Student: This site on a Bacteroidota PadR family DNA-binding transcriptional regulator mixes charged side chains, tyrosines and a partly greasy strand. How does a nanobody satisfy them together?

The target is: MEPNKIIRGSLSTVILQLLQQNGRMYGYEMTKAVKDGSKGKMQITEAALYPALHKLEEAGLLDTDSELVDGRMRKYYKLNRRGKKESALQLSALQESIASLQKIMKYKLKHG

The starting nanobody is: EVQLVESGGGLVQPGGSLRLSCAASGFTFSSYHMSWVRQAPGKGLEWIGRIKTGGSTDYNPSLKSLVTISRDNSKNTLYLQMNSLRAEDTATYYCARQGTLPSPDDFLLDIWGQGTTVTVSS

The two are predicted to dock like this:
Amino acid sequence: MEPNKIIRGSLSTVILQLLQQNGRMYGYEMTKAVKDGSKGKMQITEAALYPALHKLEEAGLLDTDSELVDGRMRKYYKLNRRGKKESALQLSALQESIASLQKIMKYKLKHG
Amino acid sequence: EVQLVESGGGLVQPGGSLRLSCAASGFTFSSYHMSWVRQAPGKGLEWIGRIKTGGSTDYNPSLKSLVTISRDNSKNTLYLQMNSLRAEDTATYYCARQGTLPSPDDFLLDIWGQGTTVTVSS
């Protein structure tokens, strides 16, 4: 199943906010957080998640580390200082967009 | 039989360089991402990095300045170049094959070599 179009359009903000709220996470924890937080109504695929994570890492917004336990390697992600600033900016922009869309959907034309 | 056999370990002076090799057999080497892992005496396993089937590399950030991973698919061989070695780089070095699932950044190392020992000492 492809990701929901709305969450895909906000994927950067979702990732940054999950990391802001939860600290250090690996990819599965992020997909689980979205699925659980939306009670299964929204999902992020690995195919969408990892390119977005790597783009944010390339942009200098994330720090990473790796653990090897019982033959399994996991790469963890967390926000660095620039990432925390960007998370706040993107959240504010998303909230303003939601508020504007709500106004648009309730807008009524005068009779004519 | 699927096998990975490391070689090239030994004694090296601090500041020195060493190139380790890993000979692969029993599987289609070019179809698998490959990793290097090390274990210092009395310590846990530390993932060094990997080289993907297309030749791109990912490194443990703490070791990135020390190492270069390469592969030669025509010889079924994985390499680890280590430079500016320090006493804390004394360890057994393993090559390992990445299993097929589940993800790019969360994966199992399913086949391991026996290891080769590097000792960095005056």

Tutor: All structures and binding effects here are computed, not measured. Numbering is sequential along each chain, without an antibody scheme, and residues are the binder's unless we call them the target's. Each mutant builds on the best design so far, the template.

Student: In CDR3, Q98 has no steady contact, while F107 packs against target M73 and hydrogen-bonds with it through the backbone. Which binds more strongly, Q98→L/F107→Y or the template?

Tutor: The template, by a wide predicted margin. The mutant has no reliable pose, so contacts cannot explain why.

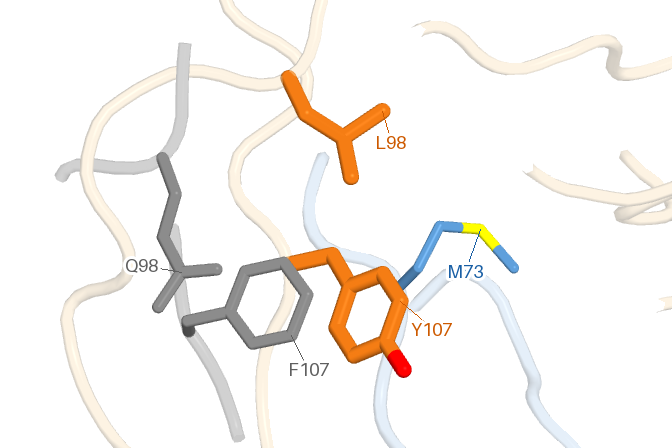
Q98→L/F107→Y with target M73, showing old side chains in gray, new ones in orange and target residues in blue. The close-ups each come from a single predicted structure, whose polar contacts are dashed; the text goes by what most predictions agree on, which may be fewer bonds.

Student: D106 touches target Y26 and forms salt bridges with target R72 and R74. Would D106→W/F107→L strengthen binding?

Tutor: No, predicted binding weakens greatly. The pose is uncertain, but losing an acid beside two arginines plausibly contributes.

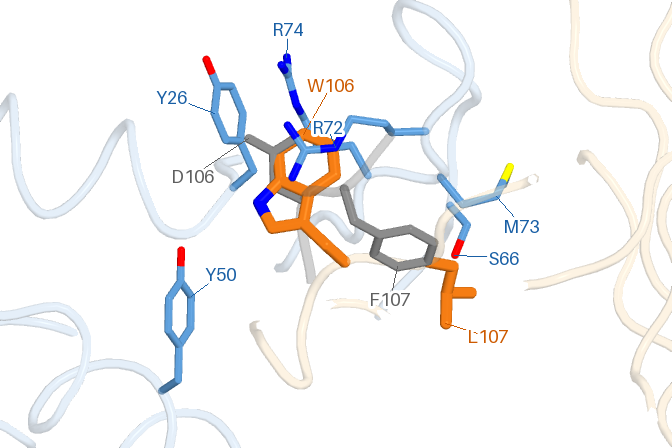
D106→W/F107→L with target Y26, R72, M73 and R74.

Student: T100 has no steady partner, and S103 touches and hydrogen-bonds to target Y50. Will T100→R/S103→P/F107→Y bind worse?

Tutor: Yes, worse in the prediction, with no dependable structure to show which change matters.

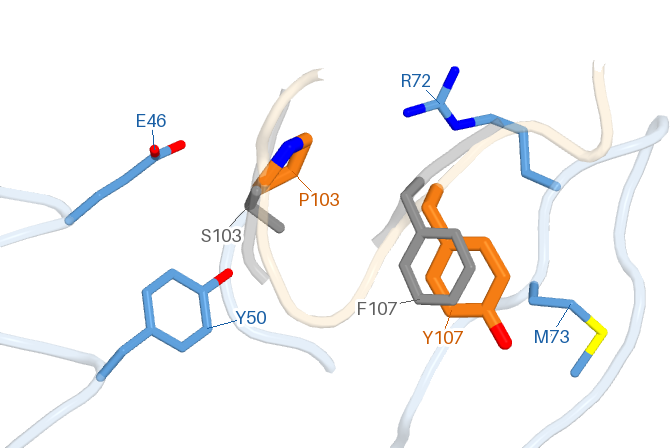
S103→P/F107→Y with target Y50 and M73.

Student: L109 shares a backbone hydrogen bond with target G71. Should F107→L/L109→G enhance or reduce affinity?

Tutor: It is expected to reduce it sharply. No clear pose emerges, though losing the ring and adding flexible glycine might loosen the backbone pairing.

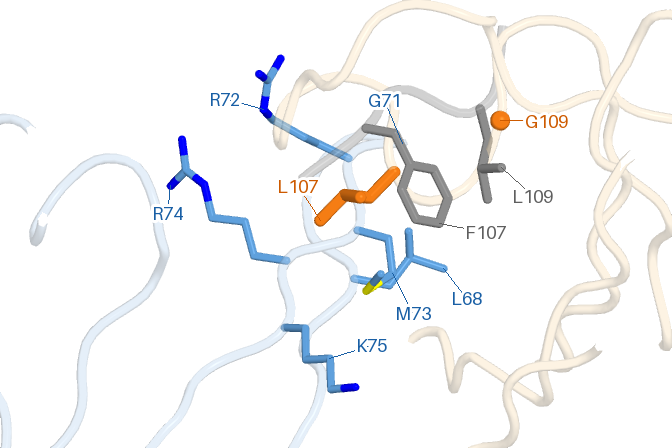
F107→L/L109→G laid onto the template's pose, with target G71 and M73.

Student: L108 rests against target G71. Would S103→I/D106→E/L108→F bind better or worse?

Tutor: Far worse, as modelled, and its placement is unresolved. Glutamate keeps the charge but reaches farther, which may fit poorly, although either other change could be responsible.

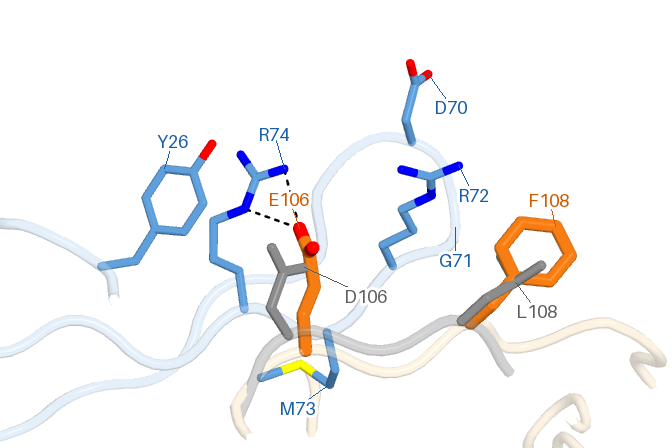
D106→E/L108→F with target G71, R72 and R74.

Student: Does the nanobody bind better with F107→N/L109→E, at the positions paired with target M73 and G71?

Tutor: No, it is predicted to be much worse. Without a trustworthy pose, I can only suggest that polar side chains suit the greasy methionine poorly.

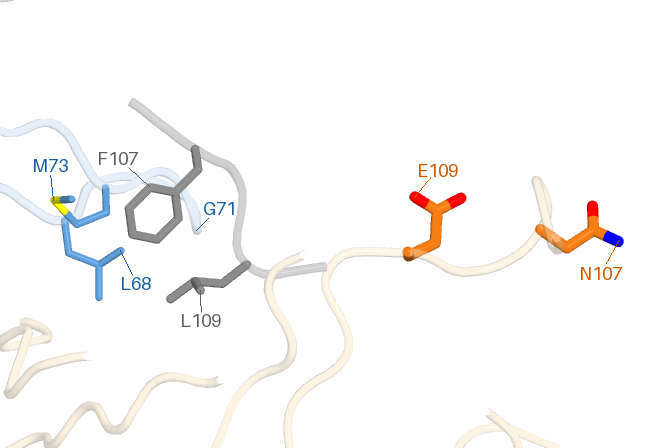
F107→N/L109→E laid onto the template's pose, with target L68, G71 and M73.

Student: D105 touches target Y50 and K75, hydrogen-bonds to target H54 and Y77, and pairs backbones with target K75. How does D105→L/D106→P/L108→H rank against the template?

Tutor: The template is computed to bind far more strongly. The mutant cannot be placed reliably; removing two acids from beside a basic strand probably contributes.

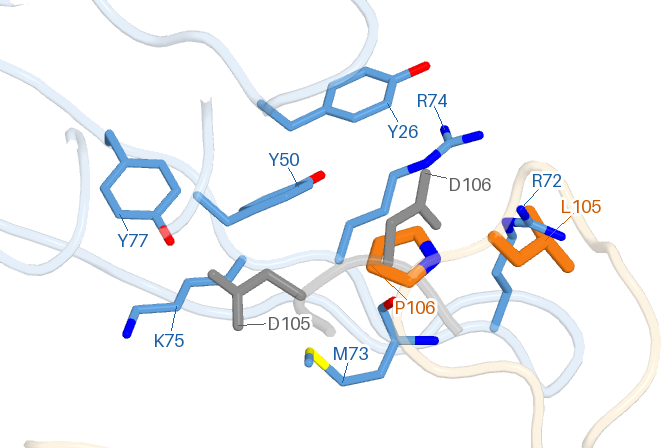
D105→L/D106→P laid onto the template's pose, with target Y50, R72, R74 and K75.

Student: L101 has no steady contact, and P102 only grazes target E46. Would L101→G/P102→G strengthen binding?

Tutor: Yes, predicted binding strengthens, and this becomes the template. Neither glycine holds onto the target, but D105 now packs against target Y77. Perhaps the more flexible loop lets its contacting residues settle better.

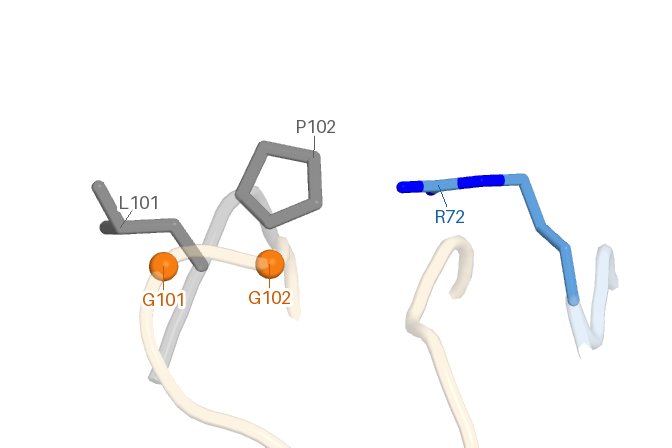
L101→G/P102→G with target R72.

Student: Will S103→W/D106→R/F107→M, at the contacts with the target's Y50, arginine pair and M73, bind worse?

Tutor: Yes, far worse by prediction. There is no convincing pose, but R106 would presumably repel those arginines.

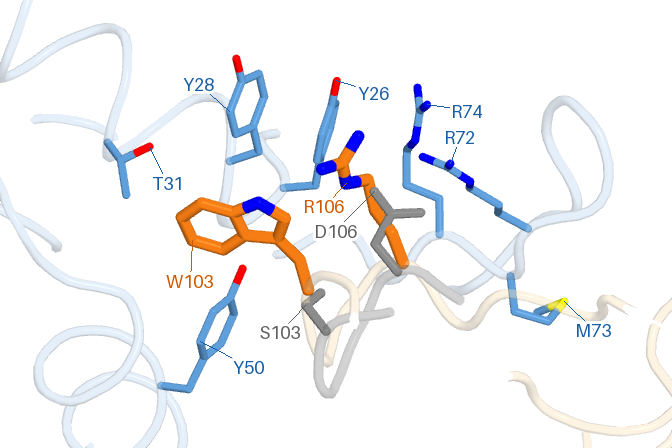
S103→W/D106→R with target Y50, R72 and R74.

Student: T100→R/S103→P replaces a noncontacting threonine and the serine bonded to target Y50. Is that enhancing or reducing?

Tutor: It is expected to be neither, so the template stays. R100 finds no partner, P103 touches target Y50 without the hydrogen bond, and D105 stops packing against target K75. The serine's bond seems dispensable here.

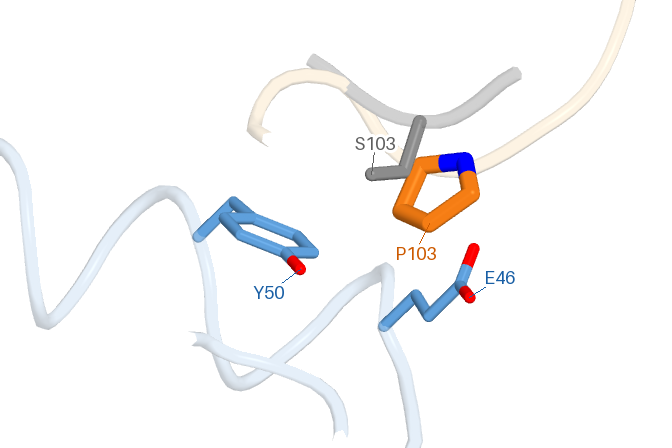
S103→P with target E46 and Y50.

Student: Would D106→F/F107→M, at the contacts with the target's arginines and M73, bind better or worse?

Tutor: Much worse, the prediction says, with no settled pose. Losing the salt bridges is again a plausible cause, though the ring at 107 goes too.

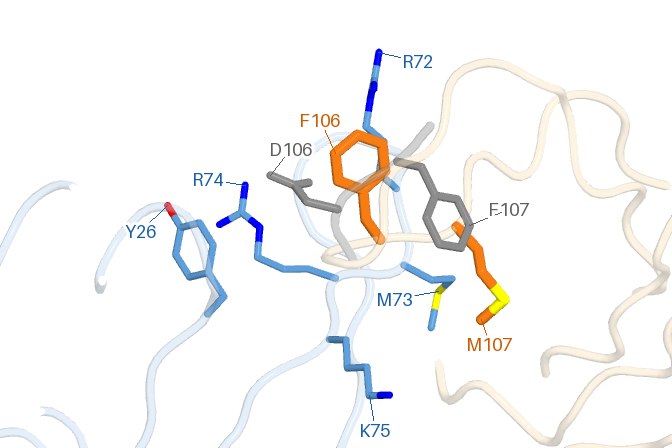
D106→F/F107→M with target R72, M73 and R74.

Student: F107 lies against target M73, and L108 now against target G71 and R72. Is binding better with F107→W/L108→P?

Tutor: No, modelled binding is about the same, and the template stays. W107 keeps both interactions with target M73, P108 touches target R72, and G101 gains a backbone hydrogen bond to that arginine. A larger ring apparently can fit.

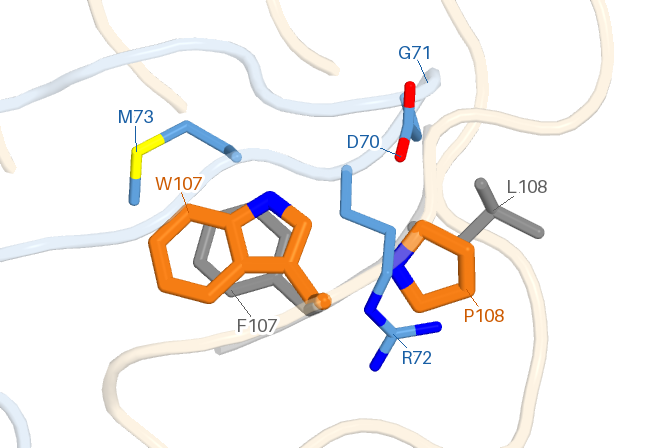
F107→W/L108→P with target G71, R72 and M73.

Student: S103, F107 and L109 meet target Y50, M73 and G71, respectively. Which binds more strongly, S103→R/F107→Y/L109→I or the template?

Tutor: The mutant is predicted to be stronger and becomes the template. R103 trades target Y50 for target Y28 and E46, forming a salt bridge with the latter. Y107 and I109 keep their backbone bonds, and both touch target M73. The new charge pair may help, though no change is isolated.

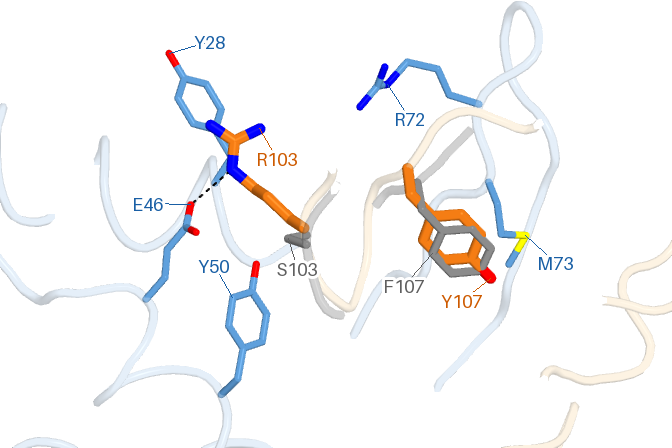
S103→R/F107→Y with target Y28, E46 and M73.

Student: R103 pairs with target E46, and D106 with the target's arginines. Would R103→P/D106→E strengthen binding?

Tutor: No, computed binding weakens greatly, leaving the pose uncertain. Proline cannot form a salt bridge, and glutamate may misplace its charge.

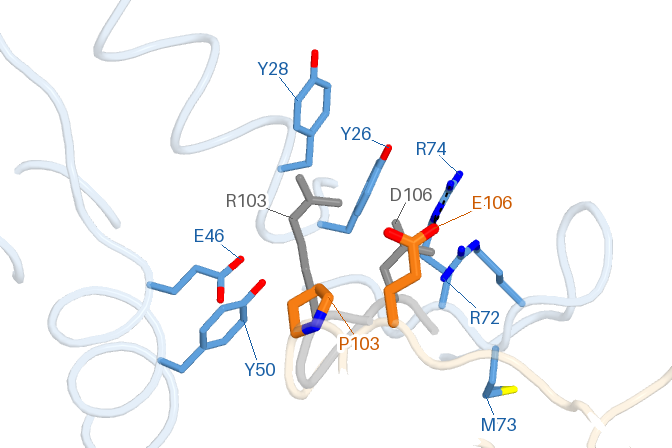
R103→P/D106→E with target E46, R72 and R74.

Student: Will R103→P/Y107→W, at the contacts with target Y28, E46 and M73, bind worse?

Tutor: Yes, far worse in the prediction. P103 touches only target Y50, while W107 preserves the contacts with target M73. Both residues appear in earlier neutral mutants, so losing the arginine is the likelier cause.

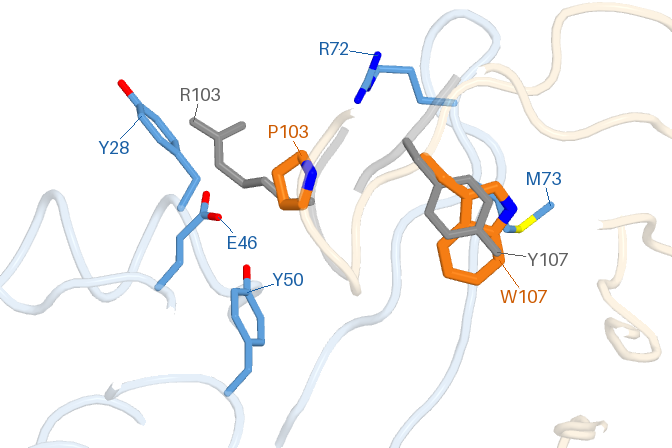
R103→P/Y107→W with target Y28, E46, Y50 and M73.

Student: D58 in CDR2 has no steady contact, while Y107 and I109 touch target M73. Should D58→T/Y107→L/I109→L enhance or reduce affinity?

Tutor: A large reduction is expected. T58 finds no partner and L109 retains the contacts. L107 keeps its backbone bond but stops packing against target M73, and W47 loses target S66. The ring's loss may matter, since aromatic faces suit methionine.

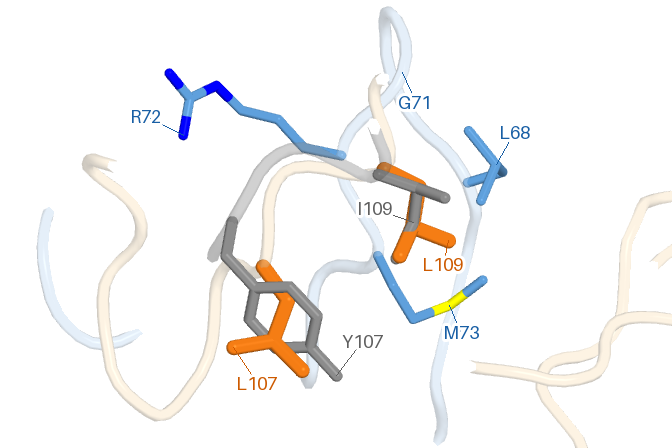
Y107→L/I109→L with target G71 and M73.

Student: K52 in CDR2 has no steady partner, and I109 meets target G71 and M73. Would K52→D/I109→L bind better or worse?

Tutor: Better, as modelled, making it the template. D52 makes no steady contact, and L109 keeps only its backbone bond. D105 loses target Y26 and W112 loses target L68, but D58 gains a salt bridge with target K75. Removing the binder's lysine may free D58 for that pairing.

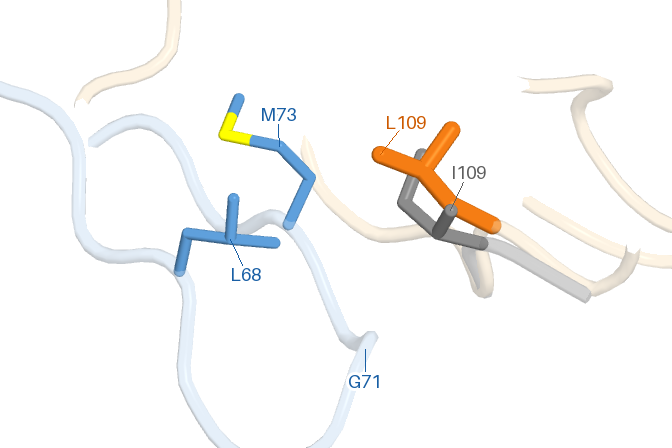
I109→L with target L68, G71 and M73.

Student: D106 still bridges the target's arginines, and Y107 rests on target M73. Is binding better with D106→S/Y107→K?

Tutor: No, it is predicted to be far worse. S106 makes only a backbone hydrogen bond to target R72, K107 keeps its backbone bond without the packing, and D58 loses target K75. A more positive loop probably suits this basic strand poorly.

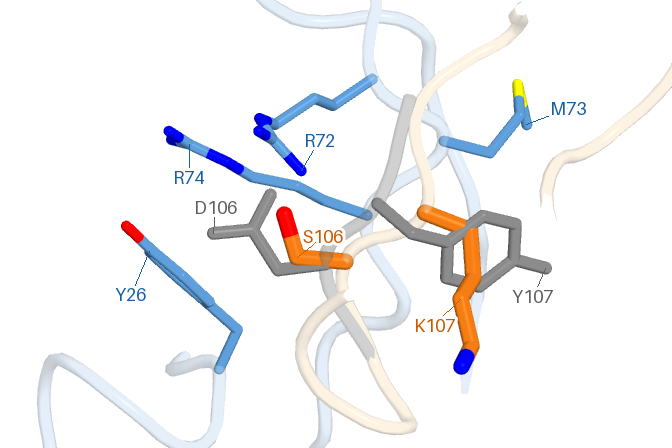
D106→S/Y107→K with target R72, M73 and R74.

Student: Which design is best overall?

Tutor: The one carrying K52→D/L101→G/P102→G/S103→R/F107→Y. It is predicted to bind far better than the start, with a confidently modelled interface.

Its sequence is: EVQLVESGGGLVQPGGSLRLSCAASGFTFSSYHMSWVRQAPGKGLEWIGRIDTGGSTDYNPSLKSLVTISRDNSKNTLYLQMNSLRAEDTATYYCARQGTGGRPDDYLLDIWGQGTTVTVSS

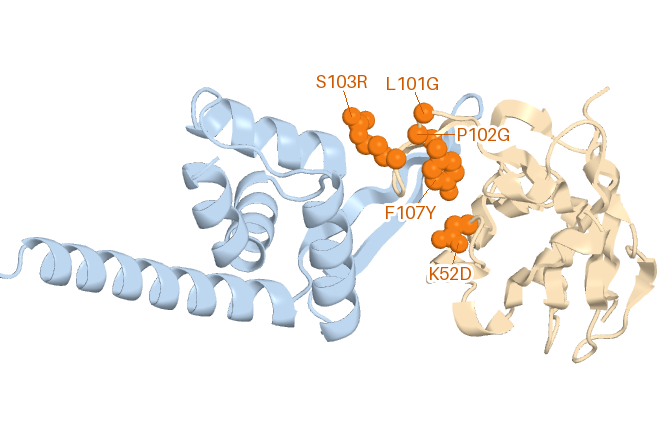
The final complex, with the target pale blue, the binder pale orange and side chains differing from the start as orange spheres.

Student: So what does this target want?

Tutor: The predictions favor a CDR3 whose backbone at 105, 107 and 109 pairs with target K75, M73 and G71. Hydrophobic framework residues support it, with V37 and L45 on target L68, and W47 on target S66 and M73. P104 and D105 lie against target Y50.

They also favor matched charges: aspartate at 106 for target R72 and R74, arginine at 103 for target E46, and aspartate at 58 for target K75, perhaps helped by D52. Glycines suit 101 and 102, and leucine or isoleucine suits 109. An aromatic at 107 fits target M73, though it does not guarantee a good result.

Avoid replacing D106, even with glutamate, giving up R103, or removing the ring at 107. Every such mutant fares far worse in the predictions, although each carries other changes, so these preferences remain inferences.